The target was the divalent-cation tolerance protein CutA from a candidate division SR1 bacterium: MKILLTTYPNEAVKLRQLLTTLLKKKLIACANVMNYGKSYFLREGKIAKEEEKIILMKFPAAKEQELMSLIKELHPYDIPELIVLKPESIDNDYLKRGKEVTSE

The starting binder was a 116-residue nanobody (VHH): EVKLVESGGGLVQPGGSLRLSCAASGSIASMKSVGWYRQTPGKQRDLVADIFASGTIFYGDSVKGRFTISRDNTKNTVYLQMNSLKPEDTAVYYCYGKYLNYPKYWGQGTQVTVSS

Modelled complex:
Amino acid sequence: MKILLTTYPNEAVKLRQLLTTLLKKKLIACANVMNYGKSYFLREGKIAKEEEKIILMKFPAAKEQELMSLIKELHPYDIPELIVLKPESIDNDYLKRGKEVTSE
Amino acid sequence: EVKLVESGGGLVQPGGSLRLSCAASGSIASMKSVGWYRQTPGKQRDLVADIFASGTIFYGDSVKGRFTISRDNTKNTVYLQMNSLKPEDTAVYYCYGKYLNYPKYWGQGTQVTVSS
């Protein structure tokens, strides 16, 4: 099981349908949606601020390429933030549940 | 630069149907997504339907099951079949398109009025 960190604009209907599509295809076990207030970054030498959501998705490692390909298509940003995290450890019962819900 | 032109709007009774068309001056096959939004006075534009290059489709909650988006890449045209229309569907309907690395393109809108 791996974790995908991404951000998403404040477009709740599209986000719900993205997540529903990923869940129905069994590409992710679950997603946590956090209503993040602001992102801070440099744009052309100036500090920029954007309001957006932070999304954590738990997914089976074997499905990483398919998940990334579909998210890149359906994500509204041209270059979405897509950061894969590998957990050092996962509770055994949680890992079993995640594998069951993503099994064909 | 792509130009989008909507047509097919008008007045219809509740329960009726309309079909909107959106003709693009450029290729819709190379768009990341193309679709329809609608706006009532004083409100933000709401998603009606969005179709992606792969054929994946997102619908707005209030129109799912009643509206169908489709496209013809050879004619560079996007369609919106609207069935079981309700007074709440009264709005200006905007076609839009999105190429990778370009701002969204918007049409000038077509009025749909469902009289009750």

Residues are numbered sequentially along each chain, not by an antibody scheme. All structures and effects on binding below were computed by structure prediction, and none was measured.

The site combined helical residues of the target, including Lys14, Gln17, Leu18, Glu73 and Leu74, with its His75–Asp78 loop. The binder's CDR2 lay against the helices, where Phe52, Thr56 and Phe58 all touched Leu74. Lys32 in CDR1 hydrogen-bonded to the target's backbone, CDR3 met Asp78, and the binder's Tyr37, Leu47 and Asp50 engaged Lys14.

## Candidate 1: Tyr59→Phe + Lys104→Glu

The Tyr59→Phe + Lys104→Glu variant was predicted to bind more tightly than the starting design. Position 59 in CDR2 hydrogen-bonded to the target's Gln17 through its backbone, so the bond survived removal of the hydroxyl. In CDR3, Lys104 had grazed the target's Glu11, whereas Glu104 made no lasting contact. Neither change explained the gain, but both were carried into the working design.

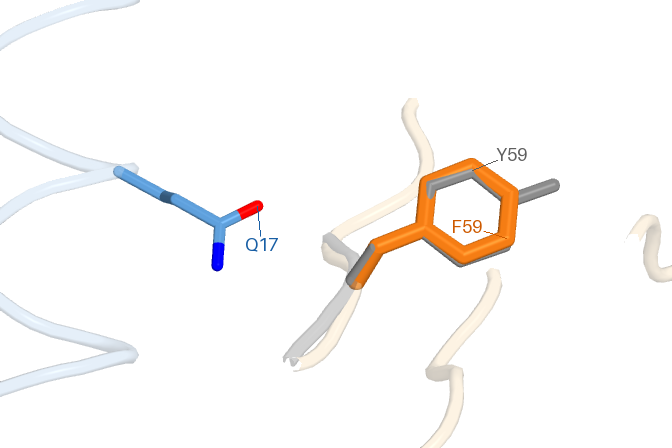
Tyr59→Phe beside the target's Gln17, with the old side chain gray, the new one orange and target residues blue. In every panel, a dashed line is a polar contact in that particular model; the description keeps to bonds found in a majority of the models.

## Candidate 2: Ser33→Lys

Ser33→Lys enhanced predicted binding and was kept. In CDR1, Ser33 had made no steady contact, while the lysine brought a positive charge near the target's Lys14. The binder's Asp50 also lost its salt bridge to Lys14, although framework Asp61 gained packing against the target's Val13. With two apparently unfavorable changes, the contacts offered no clear reason for the improvement.

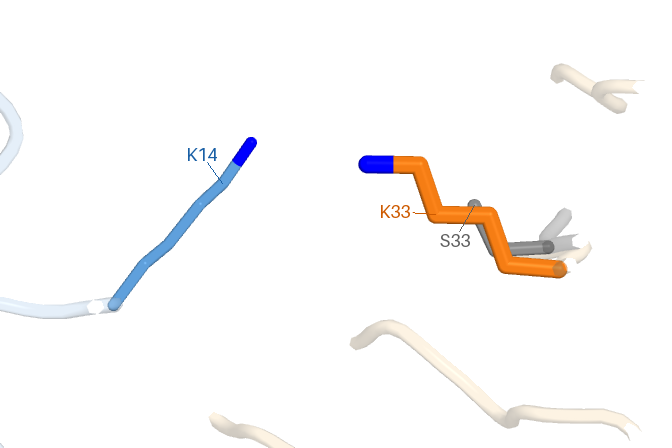
Ser33→Lys with the target's Lys14.

## Candidate 3: Tyr102→Leu

With Tyr102→Leu, computed binding came out about equal to that of the working design, which was left unchanged. The CDR3 tyrosine had only brushed the target's Asp78, and leucine lost that touch, while the binder's Lys32 gained packing on the target's Glu73. The ring appeared dispensable.

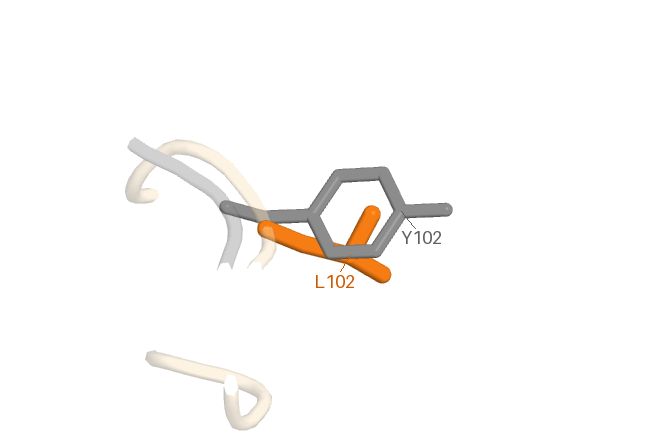
Tyr102→Leu, with no target residue close enough to draw.

## Candidate 4: Phe52→Trp + Thr56→Ser

For Phe52→Trp + Thr56→Ser, predicted binding deteriorated sharply, and the binder could not be placed reliably. In CDR2, Phe52 had rested on the target's Glu73 and Leu74, and Thr56 on Leu74. A larger ring may have crowded this patch, or serine may have lacked a useful methyl group. The two effects could not be separated, and the pair was dropped.

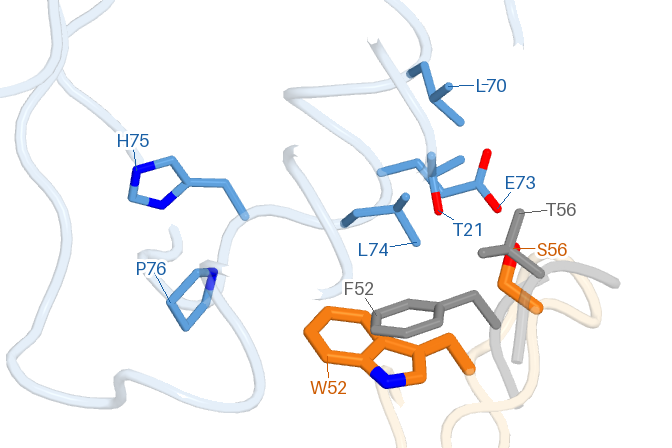
Phe52→Trp + Thr56→Ser with the target's Thr21, Leu70 and Glu73 through Pro76.

## Candidate 5: Asn101→Gly

Relative to the working design, Asn101→Gly made the modelled interaction neither stronger nor weaker. This CDR3 position bonded to the target's Asp78 through its backbone, which glycine did equally well. Asn101 stayed, though its side chain seemed to add little.

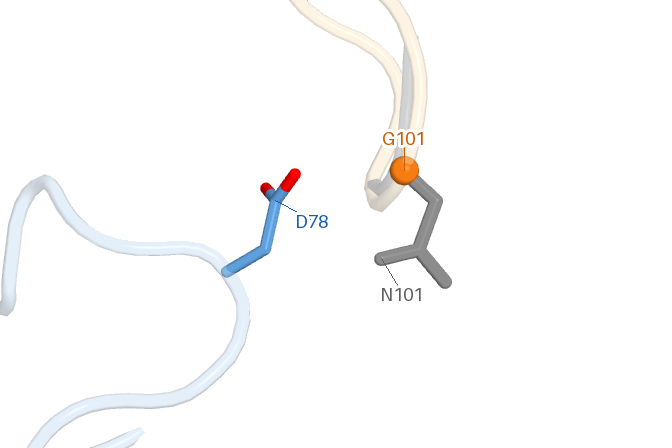
Asn101→Gly with the target's Asp78.

## Candidate 6: Asp50→Asn + Phe59→Ile

Checked in silico, Asp50→Asn + Phe59→Ile looked like a major downgrade, with no dependable binding pose. Asp50 had by then only skimmed the target's Lys14, and Phe59 had bonded to Gln17 through its backbone. Neutralizing Asp50 may have left the binder's Lys33 and the target's Lys14 without a nearby countercharge, or the branched isoleucine may have disturbed CDR2. Neither substitution was kept.

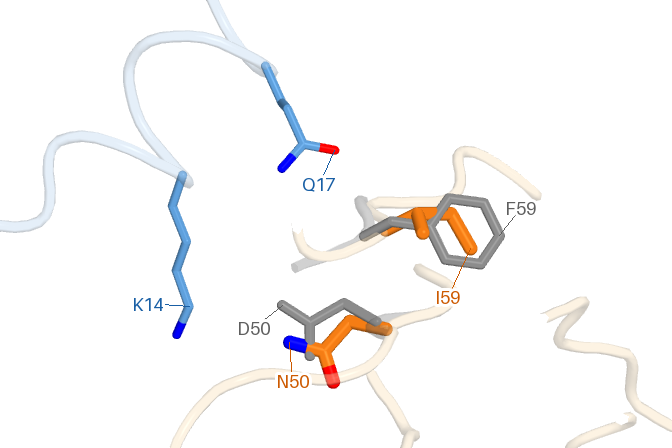
Asp50→Asn + Phe59→Ile laid onto the earlier design's pose, with the target's Lys14 and Gln17.

## Candidate 7: Gly55→Asp + Tyr99→Lys

The Gly55→Asp + Tyr99→Lys variant was expected to bind more tightly and became the working design. Neither position 55 in CDR2 nor position 99 in CDR3 held a steady target contact before or after. The binder's Lys32 gained packing on the target's Glu73, but that had also happened in candidate 3 without benefit. An indirect effect on loop shape or charge was possible, and neither substitution could take the credit alone.

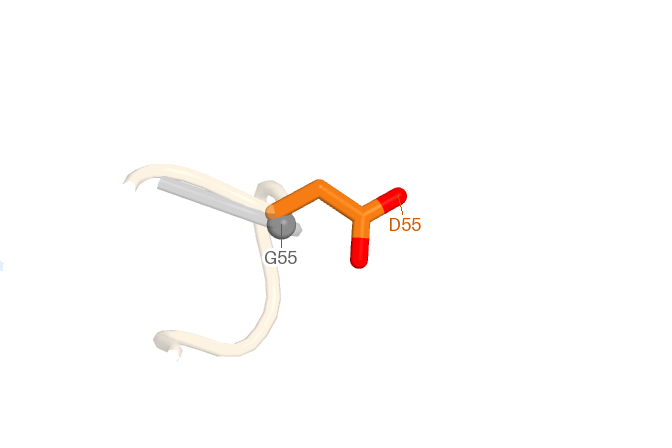
Gly55→Asp, with no target residue within drawing distance.

## Candidate 8: Phe58→Tyr

Phe58→Tyr greatly diminished predicted binding and was discarded. The CDR2 phenylalanine had nestled against the target's Lys14, Gln17, Leu18 and Leu74. Tyrosine kept the first three contacts but lost Leu74, and a new backbone hydrogen bond from the binder's Ala53 to the target's Glu73 did not compensate. The added hydroxyl probably fitted poorly among the leucines, where a polar group would give up water for little return.

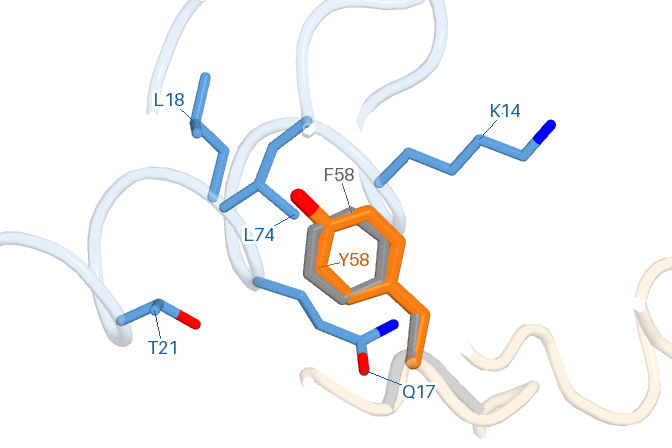
Phe58→Tyr with the target's Lys14, Gln17, Leu18, Thr21 and Leu74.

## Candidate 9: Ser30→Asp

With Ser30→Asp, predicted binding came out about level with the working design. Neither residue at this CDR1 position engaged the target, so the new charge presumably had little to act on. Serine was retained.

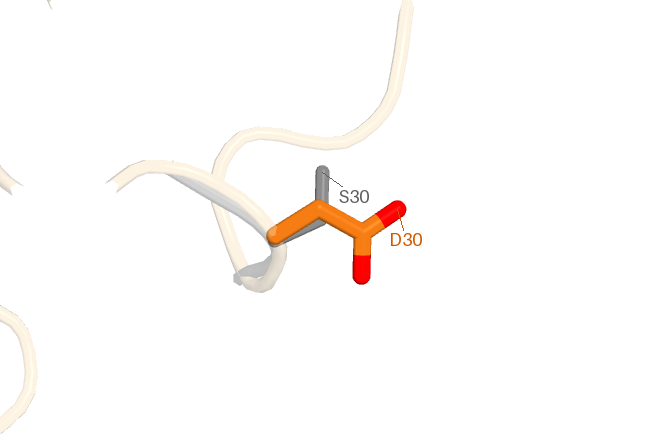
Ser30→Asp, with no target residue near enough to show.

## Candidate 10: Lys33→Tyr

For Lys33→Tyr, computed binding fell steeply, and the lysine stayed. Tyrosine removed the like charge near the target's Lys14 and leaned on its Pro76, but the neighboring contacts shifted. The binder's Lys32 lost its hydrogen bond to the Tyr77 backbone, and both Lys32 and Phe52 came off the target's Glu73. In exchange, Lys32 reached the target's Pro76 and Lys72 backbone, and framework Tyr37 bonded to its Glu11. The bulky ring seemed to have forced a poorer arrangement than the flexible lysine allowed.

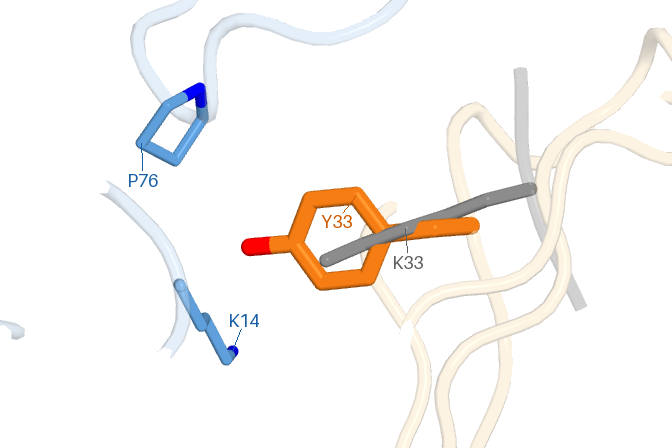
Lys33→Tyr with the target's Lys14 and Pro76.

## Candidate 11: Phe58→His

Relative to the working design, Phe58→His made the predicted interaction much weaker and left the pose uncertain, so it was rejected. Histidine offered a smaller, more polar ring where phenylalanine had spanned the target's Lys14, Gln17, Leu18 and Leu74. Together with the tyrosine result, this suggested that the pocket favored a fully nonpolar ring.

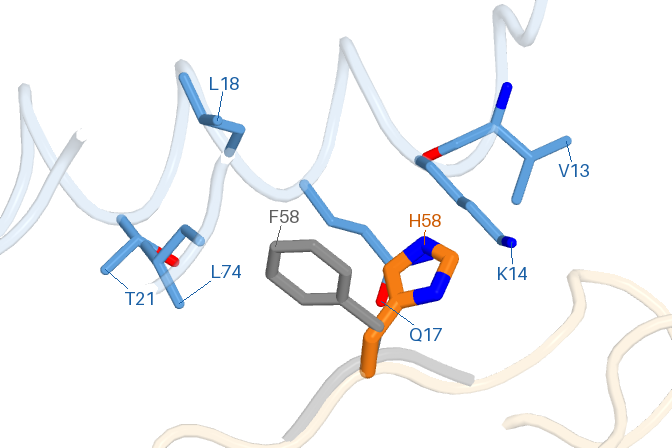
Phe58→His laid onto the earlier design's pose, with the target's Val13, Lys14, Gln17, Leu18, Thr21 and Leu74.

## Candidate 12: Leu100→Asn

In silico, Leu100→Asn looked like a wash and was not adopted. The CDR3 leucine had packed against the target's Asp78, which asparagine only grazed, while the binder's Tyr37 gained packing on the target's Lys14. Nonpolar contact with a charged residue may have been worth little.

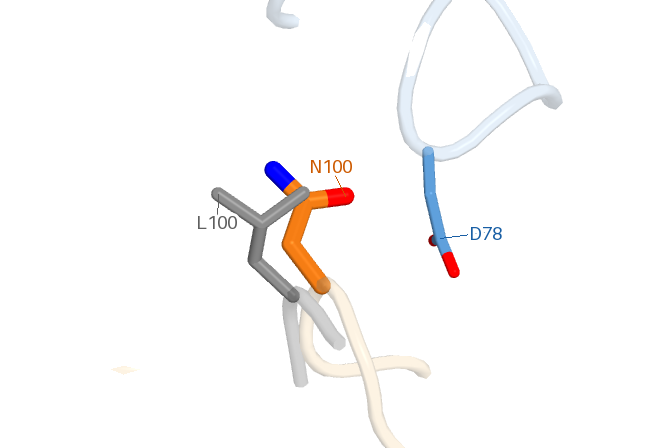
Leu100→Asn with the target's Asp78.

## Candidate 13: Lys99→Phe

The Lys99→Phe variant was predicted to bind less tightly than the working design, so Lys99 remained. Neither side chain had a steady target contact to explain the loss. The result hinted that returning to an aromatic residue undid part of candidate 7's gain, perhaps through CDR3 shape or charge.

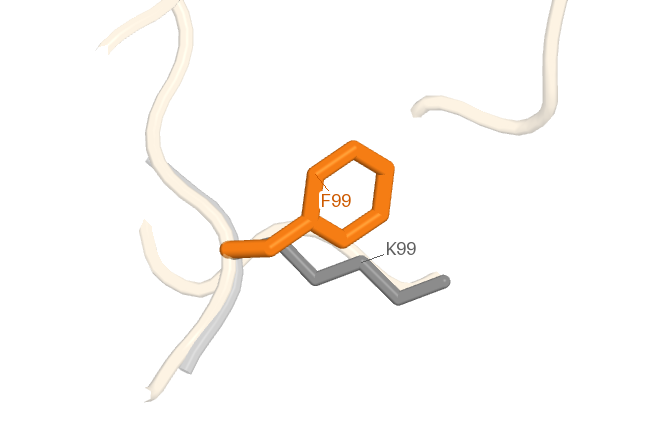
Lys99→Phe, with no target residue close enough to appear.

## Candidate 14: Thr56→Val

Thr56→Val enhanced modelled binding and entered the working design. Threonine had touched the target's Leu74, and valine kept that contact while adding Thr21. The two side chains have nearly the same shape, with a methyl replacing the hydroxyl, so the gain probably came from better nonpolar packing between the helices.

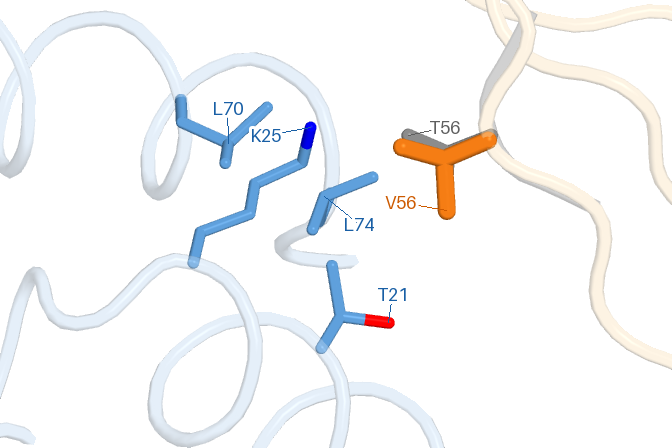
Thr56→Val with the target's Thr21, Lys25, Leu70 and Leu74.

## Candidate 15: Ser54→Arg + Leu100→Met

With Ser54→Arg + Leu100→Met, predicted binding came out far weaker, no trustworthy pose emerged, and the pair was dropped. Ser54 in CDR2 had hydrogen-bonded to the target's Glu73 through both backbone and side chain, while Leu100 had lain against Asp78. Since position 100 had tolerated asparagine, arginine was the likelier cause, though it was not tested alone. Despite its complementary charge, it may have been too long to reproduce serine's close bonding.

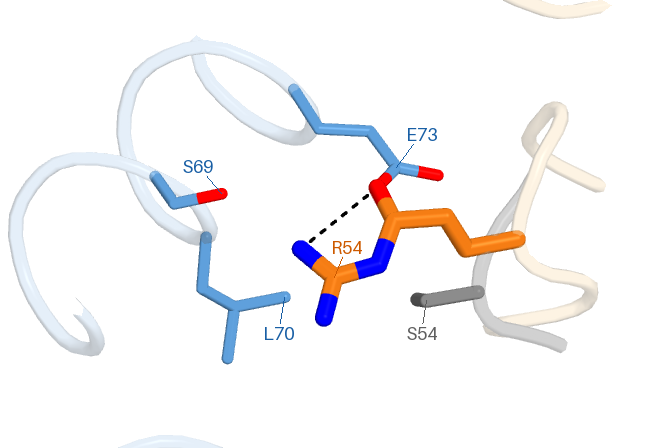
Ser54→Arg with the target's Ser69, Leu70 and Glu73.

## Candidate 16: Lys98→Arg + Asn101→His

For Lys98→Arg + Asn101→His, computed binding worsened greatly, and neither substitution was retained. Arginine preserved the salt bridge to the target's Asp78, and histidine preserved the backbone hydrogen bond to it. The contacts therefore did not account for the loss, although two bulkier side chains might have strained CDR3.

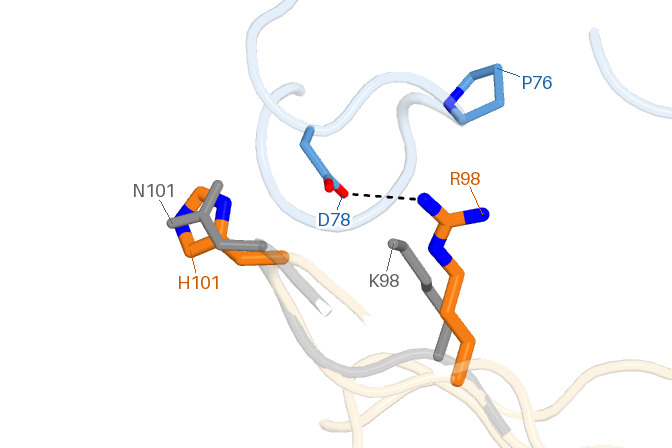
Lys98→Arg + Asn101→His with the target's Pro76 and Asp78.

## Candidate 17: Lys32→Leu

Relative to the working design, Lys32→Leu weakened the predicted interaction and was not kept. Lysine had lain along the target's Glu73 and hydrogen-bonded to the backbone of His75 and Tyr77. Leucine, with no amino group to donate to backbone carbonyls, kept only a glancing contact with Glu73. Losing those bonds was the likely cost.

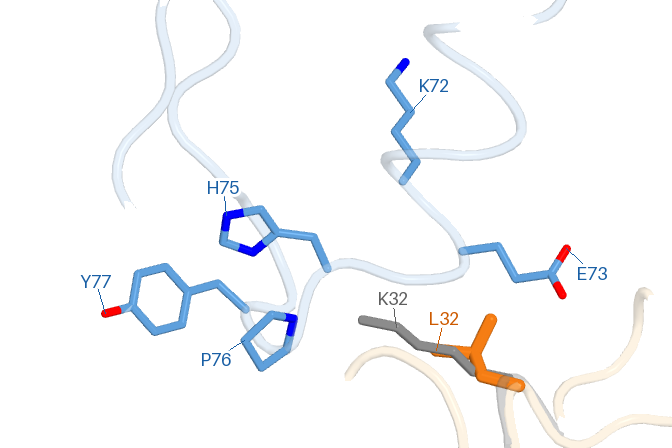
Lys32→Leu with the target's Lys72, Glu73, His75, Pro76 and Tyr77.

## The design and its site

The best design overall was candidate 14, which carried Ser33→Lys + Gly55→Asp + Thr56→Val + Tyr59→Phe + Tyr99→Lys + Lys104→Glu. It had a confidently modelled interface and was predicted to bind far better than the start.

Its sequence was: EVKLVESGGGLVQPGGSLRLSCAASGSIASMKKVGWYRQTPGKQRDLVADIFASDVIFFGDSVKGRFTISRDNTKNTVYLQMNSLKPEDTAVYYCYGKKLNYPEYWGQGTQVTVSS

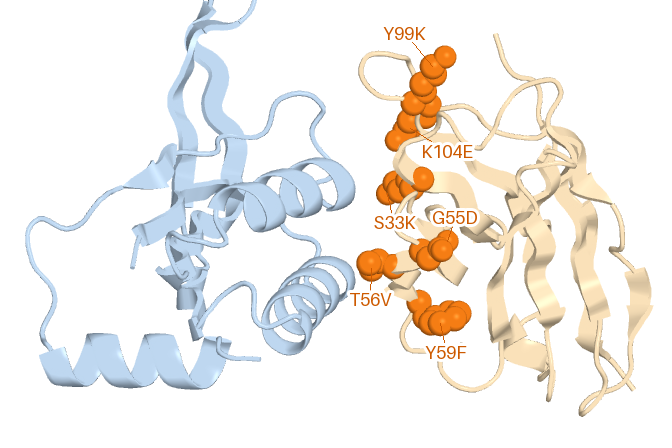
The whole final complex, with the target pale blue, the binder pale orange and side chains that differ from the start as orange spheres.

The predictions favored a closely fitted nonpolar CDR2 face over the target's Leu18, Thr21 and Leu74, with Phe at binder position 58 and Val at 56. Phe52 completed that patch, though it was changed only in a pair. Around it, the favored design used Lys32 to bond to the target's loop backbone, a small hydrogen-bonding Ser54 at Glu73, and Lys98 opposite Asp78. Framework Tyr37 and Leu47 met the target's Lys14, and Asp61 paired with its Arg16. Lysine was also preferred at binder positions 33 and 99, for reasons the contacts left open, while positions 30, 100, 101 and 102 each tolerated a substitution.

The predictions argued against polar rings at binder position 58, aromatics at 33 or 99, and a nonpolar residue at 32. With less certainty, because these changes came in pairs, they also discouraged enlarging residues 52, 54, 98 or 101, shrinking 56, neutralizing Asp50 or placing isoleucine at 59.